The target is a homolog of the high frequency lysogenization protein HflD, from Aeromonadales. The site in question is a surface of helices and loops, where aliphatic side chains lie among lysines, arginines and a few acidic residues.

Target sequence: MADIKSETIALGALFQCCTQIQRIASTGYYDEKAVSCVLRALAVTDPKSVEDIYNPEYLTVGFKQIIDSLGKTDLAKGADTIVVTKMALKLITLAHSVERNQRIYQRLSDEIDALSKAVTTEHSDFLNDELCVSSINTQNNFHLFGSLYQSIISPNFAKLLIYGDERFLRDTDNQERIRALLLAGIRAVILWRQVGGRRRYLIFRRKEILKYAKMHV

Starting design, a minibinder of 66 residues: MSLEEEKKEFQQDIELLKVILEYKSPKMKKEIIKELVKEFAEVNPDKKDQYKFKKWLYEELEIKED

Folding the sequences together gives this model.
Amino acid sequence: MADIKSETIALGALFQCCTQIQRIASTGYYDEKAVSCVLRALAVTDPKSVEDIYNPEYLTVGFKQIIDSLGKTDLAKGADTIVVTKMALKLITLAHSVERNQRIYQRLSDEIDALSKAVTTEHSDFLNDELCVSSINTQNNFHLFGSLYQSIISPNFAKLLIYGDERFLRDTDNQERIRALLLAGIRAVILWRQVGGRRRYLIFRRKEILKYAKMHV
Amino acid sequence: MSLEEEKKEFQQDIELLKVILEYKSPKMKKEIIKELVKEFAEVNPDKKDQYKFKKWLYEELEIKED
Repeated sequence: MADIKSETIALGALFQCCTQIQRIASTGYYDEKAVSCVLRALAVTDPKSVEDIYNPEYLTVGFKQIIDSLGKTDLAKGADTIVVTKMALKLITLAHSVERNQRIYQRLSDEIDALSKAVTTEHSDFLNDELCVSSINTQNNFHLFGSLYQSIISPNFAKLLIYGDERFLRDTDNQERIRALLLAGIRAVILWRQVGGRRRYLIFRRKEILKYAKMHV
Repeated sequence: MSLEEEKKEFQQDIELLKVILEYKSPKMKKEIIKELVKEFAEVNPDKKDQYKFKKWLYEELEIKED
């Protein structure tokens, strides 16, 4: 049985990706630290633990979204909560489909490893300094990771539609940011499943998930 | 997207969404339905399908319609 800490951290990363995708789609803005935390995870290839991939201190945005999605709170933006929650559930489905397709999963793993090596070689502190936002959140990195999503995921699986304001969605830079965050979300789901997370546990472990998320906001 | 395709996609998560909604106020449940229909309307402009989807959501999620 996976521990609730590792499961909730990975779930927090998934929800954090979804919040930032929705924020870009609706406003053109994103939280720099929230994005760098989940984008950095794509470059971590041999983790010893979930904490090697994600520092829970930088997942506050994702944990707050878990509370809003699964908890009793009727926040002022409550209806937007369902949009982010549905996106997370769709990513769970998409990532599971990716895992089941061994050829695509292997190709994705190989290409992420190659890209991660290139990025970490150019920025030697990339994995050692989670506060290095300017090195992580470059448009070139968004392009590189987003291109993997576009080339490997988009042609082989059901399209995941992102709804928002056309002014922001038609912007090529925002499209690249969204694609990179979708890939980061797939990474988070795969990790979540590896540490024992399952869709049904959102119901059966709901109280424990909320307890952990609330302790770290 | 057709009405039947949207129902099928939504059906995968119906039990989880019922649990999530159990913890929301009646006002919030109605706002959530409104947002779901708004999203569907972006990919299906047929007003009859949108109305059918709305009624289906109220029934499947066990929410009282005023």

Every structure described here, and every gain, loss or tie, is computed rather than measured. Each mutant is made from the best design so far, called the reference, and is compared with it.

## Mutant 1: Ser25Asp/Met28Glu

Acidic residues replace the binder's Ser25, in a loop, and Met28, in helix 2. The starting design has no reliable placement on the target, so none of its residues can be assigned contacts. Carrying Ser25Asp/Met28Glu, the binder is predicted to bind worse than the reference. It too lacks a defined position, and no contact explains the decline.

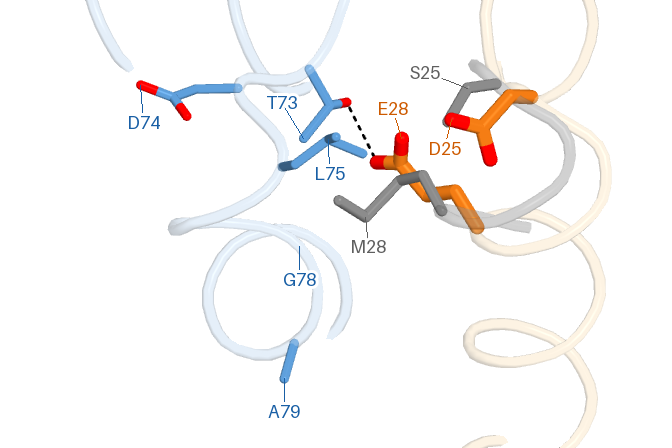
Ser25Asp/Met28Glu with target residues Thr73, Asp74, Leu75 and Ala79, showing old side chains in gray, new ones in orange and the target's residues in blue. Dashes in these pictures mark polar contacts in a single prediction; the discussion ignores those that don't recur across predictions.

## Mutant 2: Gln12Val/Ser25Lys

Polar Gln12 in helix 1 becomes a branched hydrophobic residue, and the loop gains a positive charge. If the binder takes on Gln12Val/Ser25Lys, its engagement with the target is expected to suffer. The complex remains undefined. Valine is a poor helix former, but its effect cannot be separated from that of the lysine.

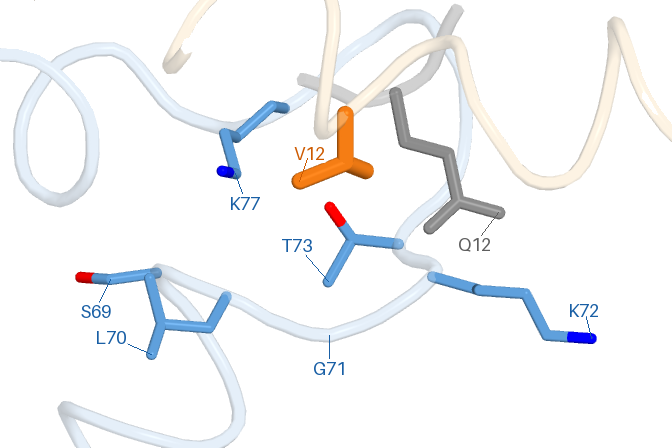
Gln12Val in an overlay, with target residues Ser69 to Thr73 and Lys77.

## Mutant 3: Ile20Ser/Lys24Trp

Consider Ile20Ser/Lys24Trp, which removes a hydrophobic side chain from helix 1 and puts a large aromatic one in the loop. The pair hurts predicted binding. With no trustworthy placement before or after, the cause stays open.

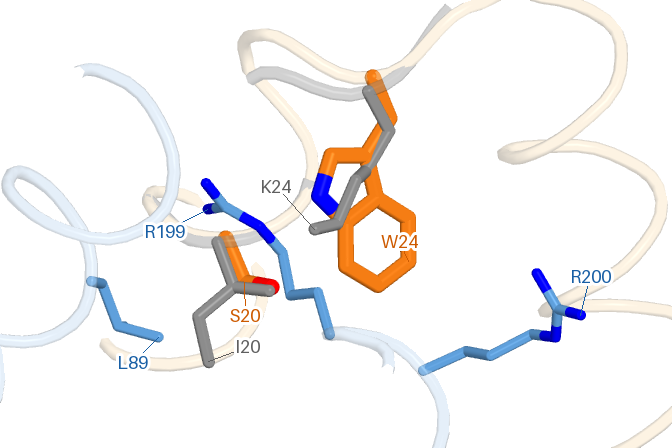
Ile20Ser/Lys24Trp in an overlay, with target residues Leu89, Arg199 and Arg200.

## Mutant 4: Glu6Tyr/Met28Ser

Here helix 1 trades an acid for an aromatic ring, and Met28 shrinks to a small polar residue. In models of the complex, the Glu6Tyr/Met28Ser mutant binds about as favorably as the reference. Neither is placed with confidence, so the tie says little about these positions, and the mutations are dropped.

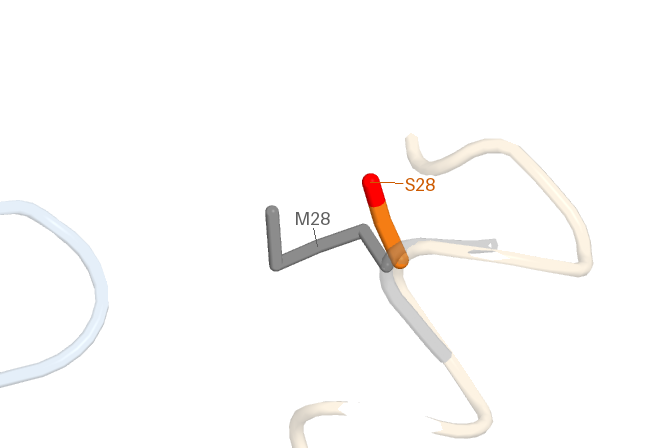
Met28Ser in an overlay, with no target residue near enough to draw.

## Mutant 5: Ser25Arg

The loop serine now changes alone, to a long cationic residue. Grafting Ser25Arg onto the reference loosens its predicted grip, again without a definite interface to inspect. All three mutants that replace Ser25 fare worse, which may mean that serine suits the loop, although only this one isolates the position.

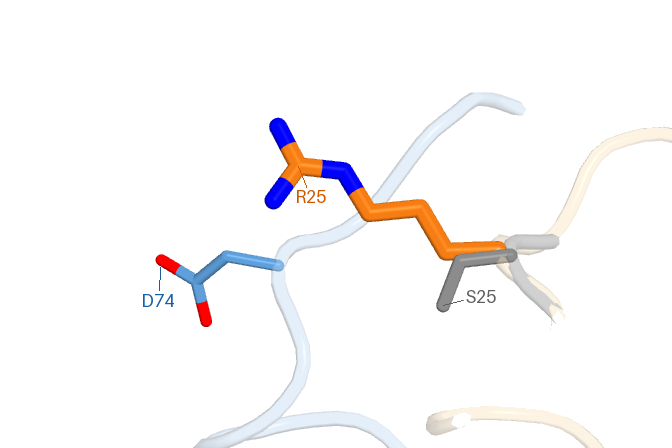
Ser25Arg with target residue Asp74.

## Mutant 6: Glu31Ala/Ile32Met

Two neighbors in helix 2, neither with assignable contacts, change together: Glu31 to alanine and Ile32 to methionine. Modelled engagement of the target rises greatly, and this mutant becomes the reference.

The binder now adopts a well-defined position. Its Met32 rests against target Ala79 and Ile82, while Ala31 only grazes Ala79. Flexible methionine may fit this nonpolar patch better than branched isoleucine, and alanine may steady the helix or remove an awkward charge. Neither mutation can be credited alone.

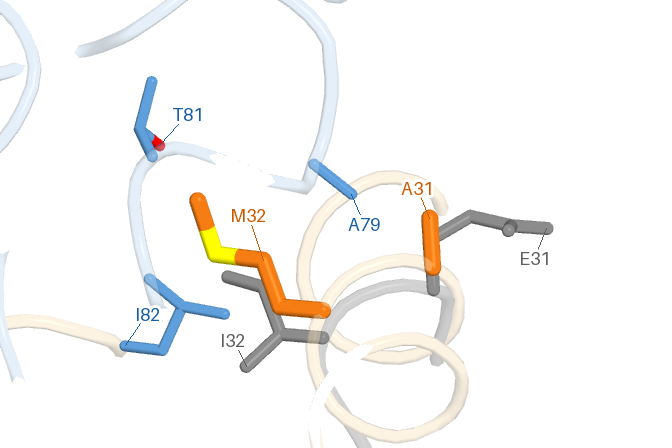
Glu31Ala/Ile32Met with target residues Ala79, Thr81 and Ile82.

## Mutant 7: Gln12Trp/Leu36Met

In the new reference, binder Gln12 brushes target Thr93 and Arg199, and binder Leu36 lies against target Ile82. Carrying Gln12Trp/Leu36Met, the binder is predicted to bind far worse. It can no longer be placed reliably. The indole may crowd the edge of the interface, or methionine may cover Ile82 less well than leucine does from this position.

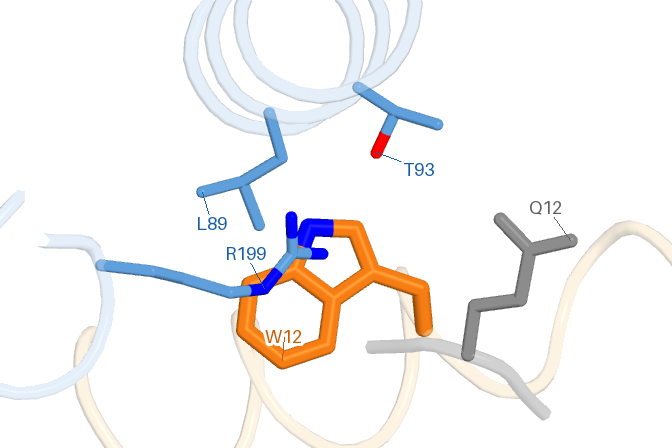
Gln12Trp in an overlay, with target residues Leu89, Thr93 and Arg199.

## Mutant 8: Tyr23Asp

Tyr23, at the end of the binder's first helix, leans on target Arg206. If the binder takes on Tyr23Asp, its engagement is expected to be roughly preserved. The aspartate forms a salt bridge with the same arginine, so ion pairing plausibly compensates for the lost ring contact. The reference keeps its tyrosine.

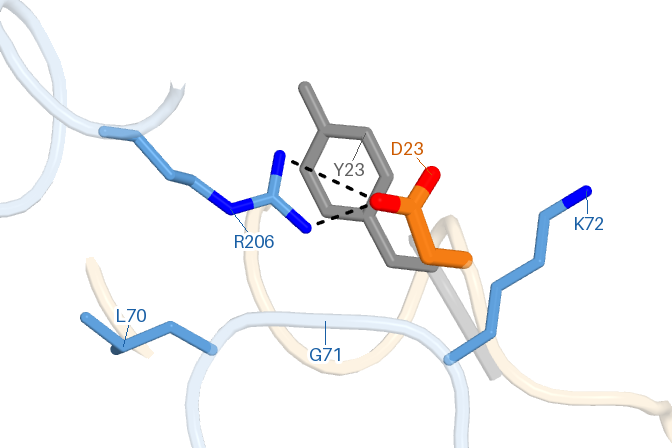
Tyr23Asp with target residues Leu70, Gly71, Lys72 and Arg206.

## Mutant 9: Glu39Lys

Next comes Glu39Lys, a charge reversal in helix 2. The glutamate contacts target Val83 and Tyr163 and forms a salt bridge with Lys86. The mutation severely hurts predicted binding and leaves the arrangement of the complex uncertain. A likely cause is repulsion between the new lysine and target Lys86.

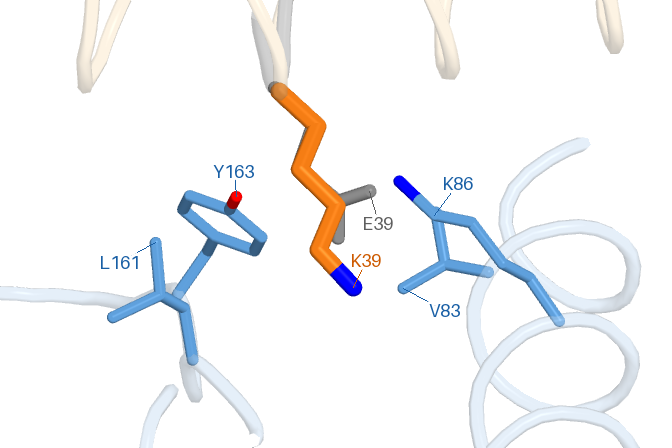
Glu39Lys in an overlay, with target residues Val83, Lys86, Leu161 and Tyr163.

## Mutant 10: Glu42Trp

Glu42, about a turn further along helix 2, sits against target Tyr163. In the modelled complex, the Glu42Trp mutant binds more favorably than the reference and replaces it.

The tryptophan extends over target Tyr163, Gly164 and Asp165, suggesting that a broad, flat ring covers this stretch better than glutamate does. Elsewhere, binder Gln12 gains a backbone hydrogen bond with target Arg199, while binder Lys27 loses contact with target Leu75.

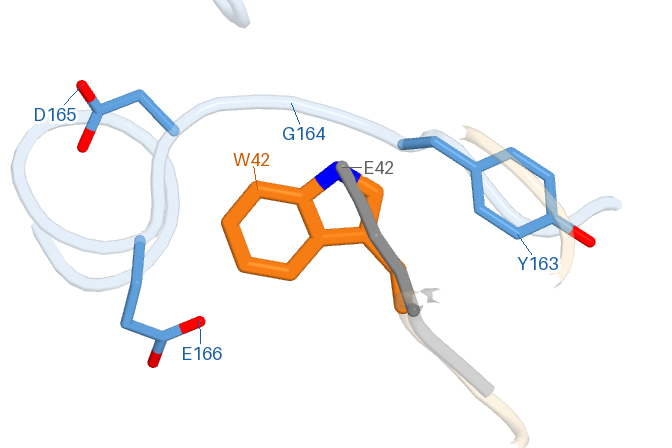
Glu42Trp with target residues Tyr163 to Glu166.

## Mutant 11: Leu16Arg

Leu16 in the binder's helix 1 nestles among target Leu89, Arg199, Leu202 and Ile203. Grafting Leu16Arg onto the reference greatly weakens its computed hold. No dependable binding geometry remains. The mutation probably forces a charge into a largely hydrophobic patch, beside an arginine that would repel it.

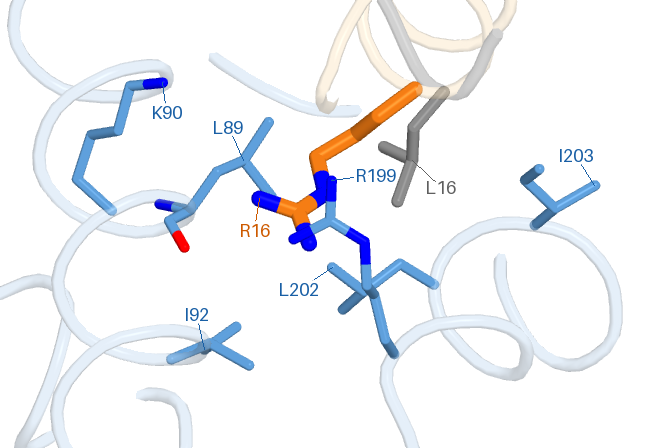
Leu16Arg in an overlay, with target residues Leu89, Arg199, Leu202 and Ile203.

## Mutant 12: Glu39Gln

Binder Glu39, which touches target Val83 and Tyr163 and pairs with Lys86, becomes a neutral amide of similar shape. Predicted engagement strengthens, and Glu39Gln is carried forward.

Glutamine keeps the contacts with Val83 and Tyr163 but gives up the salt bridge. Binder Glu6 gains a hydrogen bond to target Tyr163, and binder Val19 and Ile20 gain backbone hydrogen bonds with target Arg206. Meanwhile, binder Leu16 and Trp42 lose touch with target Leu202 and Tyr163, respectively. The salt bridge thus seems dispensable, perhaps because an amide costs less to shield from water than a carboxylate. This also suggests that Glu39Lys suffers mainly from what it adds.

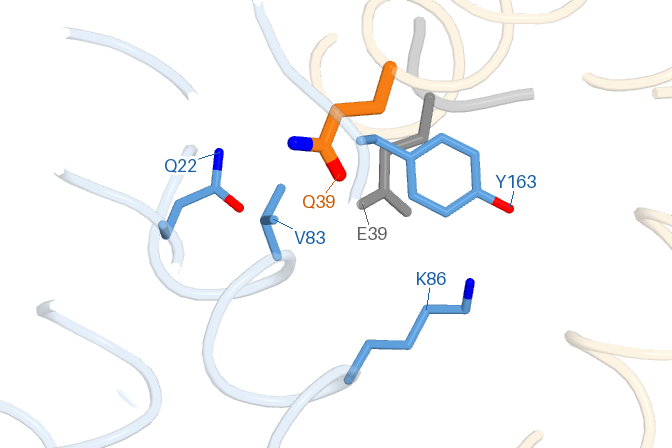
Glu39Gln with target residues Gln22, Val83, Lys86 and Tyr163.

## Mutant 13: Leu16Ile/Leu17Tyr

Binder Leu16 now contacts target Leu89, Arg199 and Ile203, while its neighbor Leu17 reaches only Leu89. Carrying Leu16Ile/Leu17Tyr, the binder is predicted to bind better, and it becomes the reference.

Ile16 keeps the leucine's partners and recovers Leu202, and Tyr17 spans target Ile82, Lys86 and Leu89. Helix 1 also gives up contacts: the hydrogen bond from Glu6 to target Tyr163, a backbone hydrogen bond between Glu9 and target Lys90, and the packing of Phe10 against target Lys86. Wider coverage of the nonpolar surface probably outweighs these losses, though each mutation's share is unknown.

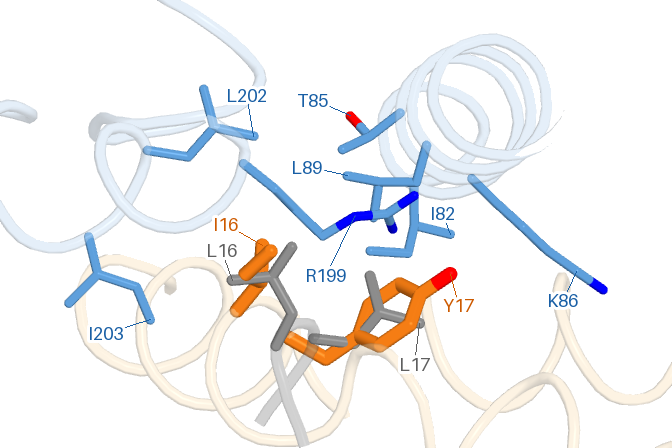
Leu16Ile/Leu17Tyr with target residues Ile82, Lys86, Leu89, Arg199, Leu202 and Ile203.

## Mutant 14: Met28Thr/Gln39Leu

Binder Met28 lies across target Thr73, Asp74, Leu75, Gly78 and Ala79. Binder Gln39 touches Val83 and Tyr163 and, in this reference, hydrogen bonds to Lys86. If the binder takes on Met28Thr/Gln39Leu, its engagement is expected to be badly impaired. Its position becomes indeterminate. Threonine lacks methionine's reach and leucine's side chain cannot accept a hydrogen bond, so either could be responsible.

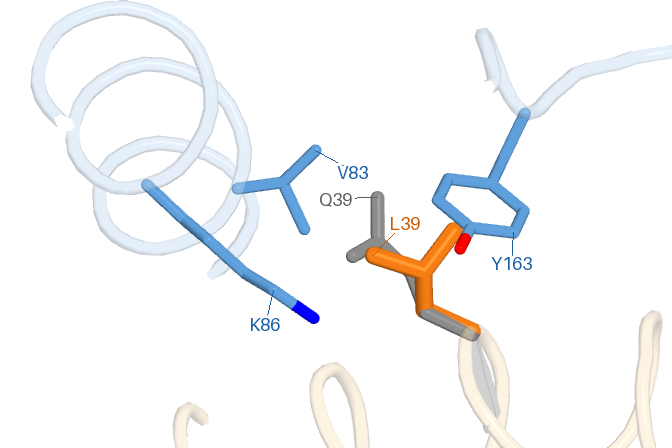
Gln39Leu in an overlay, with target residues Val83, Lys86 and Tyr163.

## Mutant 15: Gln12Glu/Met32Ala

Take Gln12Glu/Met32Ala. Binder Gln12 makes only glancing contact with target Thr93, whereas Met32 covers target Ala79 and Ile82. The pair sharply reduces predicted binding, and no credible placement survives. Truncating the methionine would uncover that nonpolar patch, a plausible cause, but the new charge at position 12 may also contribute.

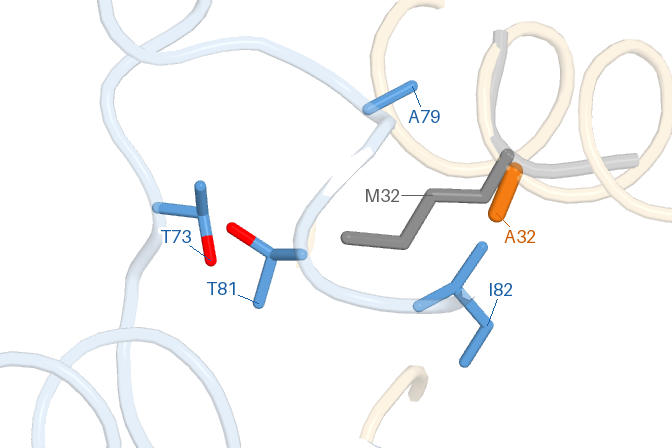
Met32Ala in an overlay, with target residues Thr73, Ala79, Thr81 and Ile82.

## Mutant 16: Lys24Gln/Gln39Arg

From the binder's loop, Lys24 hydrogen bonds to the backbone of target Asp68, Ser69 and Gly71 and rests on Thr73. Binder Gln39 meets target Val83, Lys86 and Tyr163. In models of the complex, the Lys24Gln/Gln39Arg mutant binds far less favorably than the reference.

The binder shifts, so that Gln24 skims target Arg199 and Arg200, while Arg39 lies against target Phe204 and hydrogen bonds to its backbone. Binder Glu9 loses its salt bridge with target Lys90, and Ile16 and Tyr17 part from target Arg199 and Leu89, respectively. Loss of the loop's anchor, repulsion by Lys86, or both may drive the move.

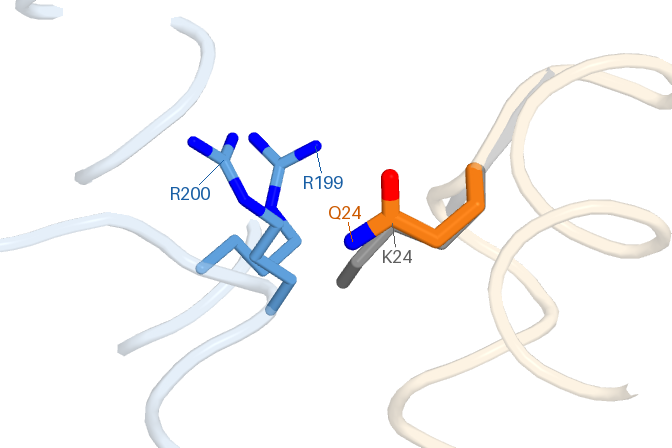
Lys24Gln in an overlay, with target residues Arg199 and Arg200.

## Mutant 17: Phe10Asp

Phe10, in the binder's helix 1, has no persistent contact with the target in this reference. Grafting on Phe10Asp greatly loosens the predicted grip, and the complex loses its definition. Interface contacts do not explain this. The ring may support the binder's own fold in a way that a small charged residue cannot.

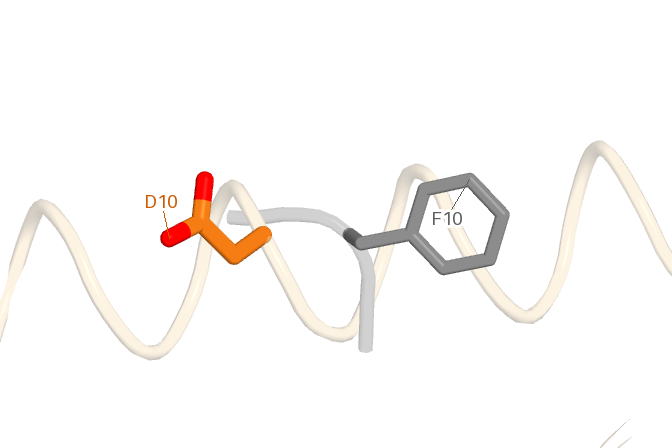
Phe10Asp in an overlay, with no target residue near enough to draw.

## The resulting design

The best design is mutant 13, which differs from the start by Leu16Ile/Leu17Tyr/Glu31Ala/Ile32Met/Glu39Gln/Glu42Trp. It is predicted to bind far better than the starting design, through a confidently modelled interface.

Final sequence: MSLEEEKKEFQQDIEIYKVILEYKSPKMKKAMIKELVKQFAWVNPDKKDQYKFKKWLYEELEIKED

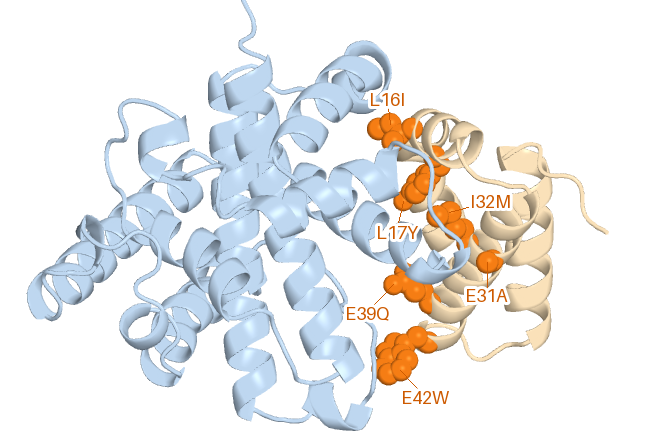
The whole final complex, with the target in pale blue, the binder in pale orange and side chains that differ from the start as orange spheres.

## What the target asks of a binder

The predictions favor nonpolar coverage from two binder helices. Helix 1 supplies an aliphatic residue at position 16 for target Leu89, Leu202 and Ile203, with a tyrosine at 17 reaching Ile82. Helix 2 supplies methionines at 28 and 32 and leucine at 36 for the surface around target Leu75, Ala79 and Ile82, and a large aromatic residue at 42 for Tyr163 and Gly164. Support for positions 17, 28, 32 and 36, and for alanine at 31, rests on contacts and paired mutations only.

Polar groups surround this core. Binder Glu6, Glu9 and Asp13 pair with target Lys86, Lys90 and Arg199, respectively, and binder Lys24 holds the target backbone around Ser69. Neutral glutamine is the favored residue among those tried at position 39, while position 23 accepts tyrosine or aspartate opposite target Arg206.

The predictions disfavor positive charge at binder positions 16 and 39, which face target Arg199 and Lys86. They also suggest caution in shortening the interface methionines, or in putting an acid in place of Phe10, which appears to matter even without steady contact with the target.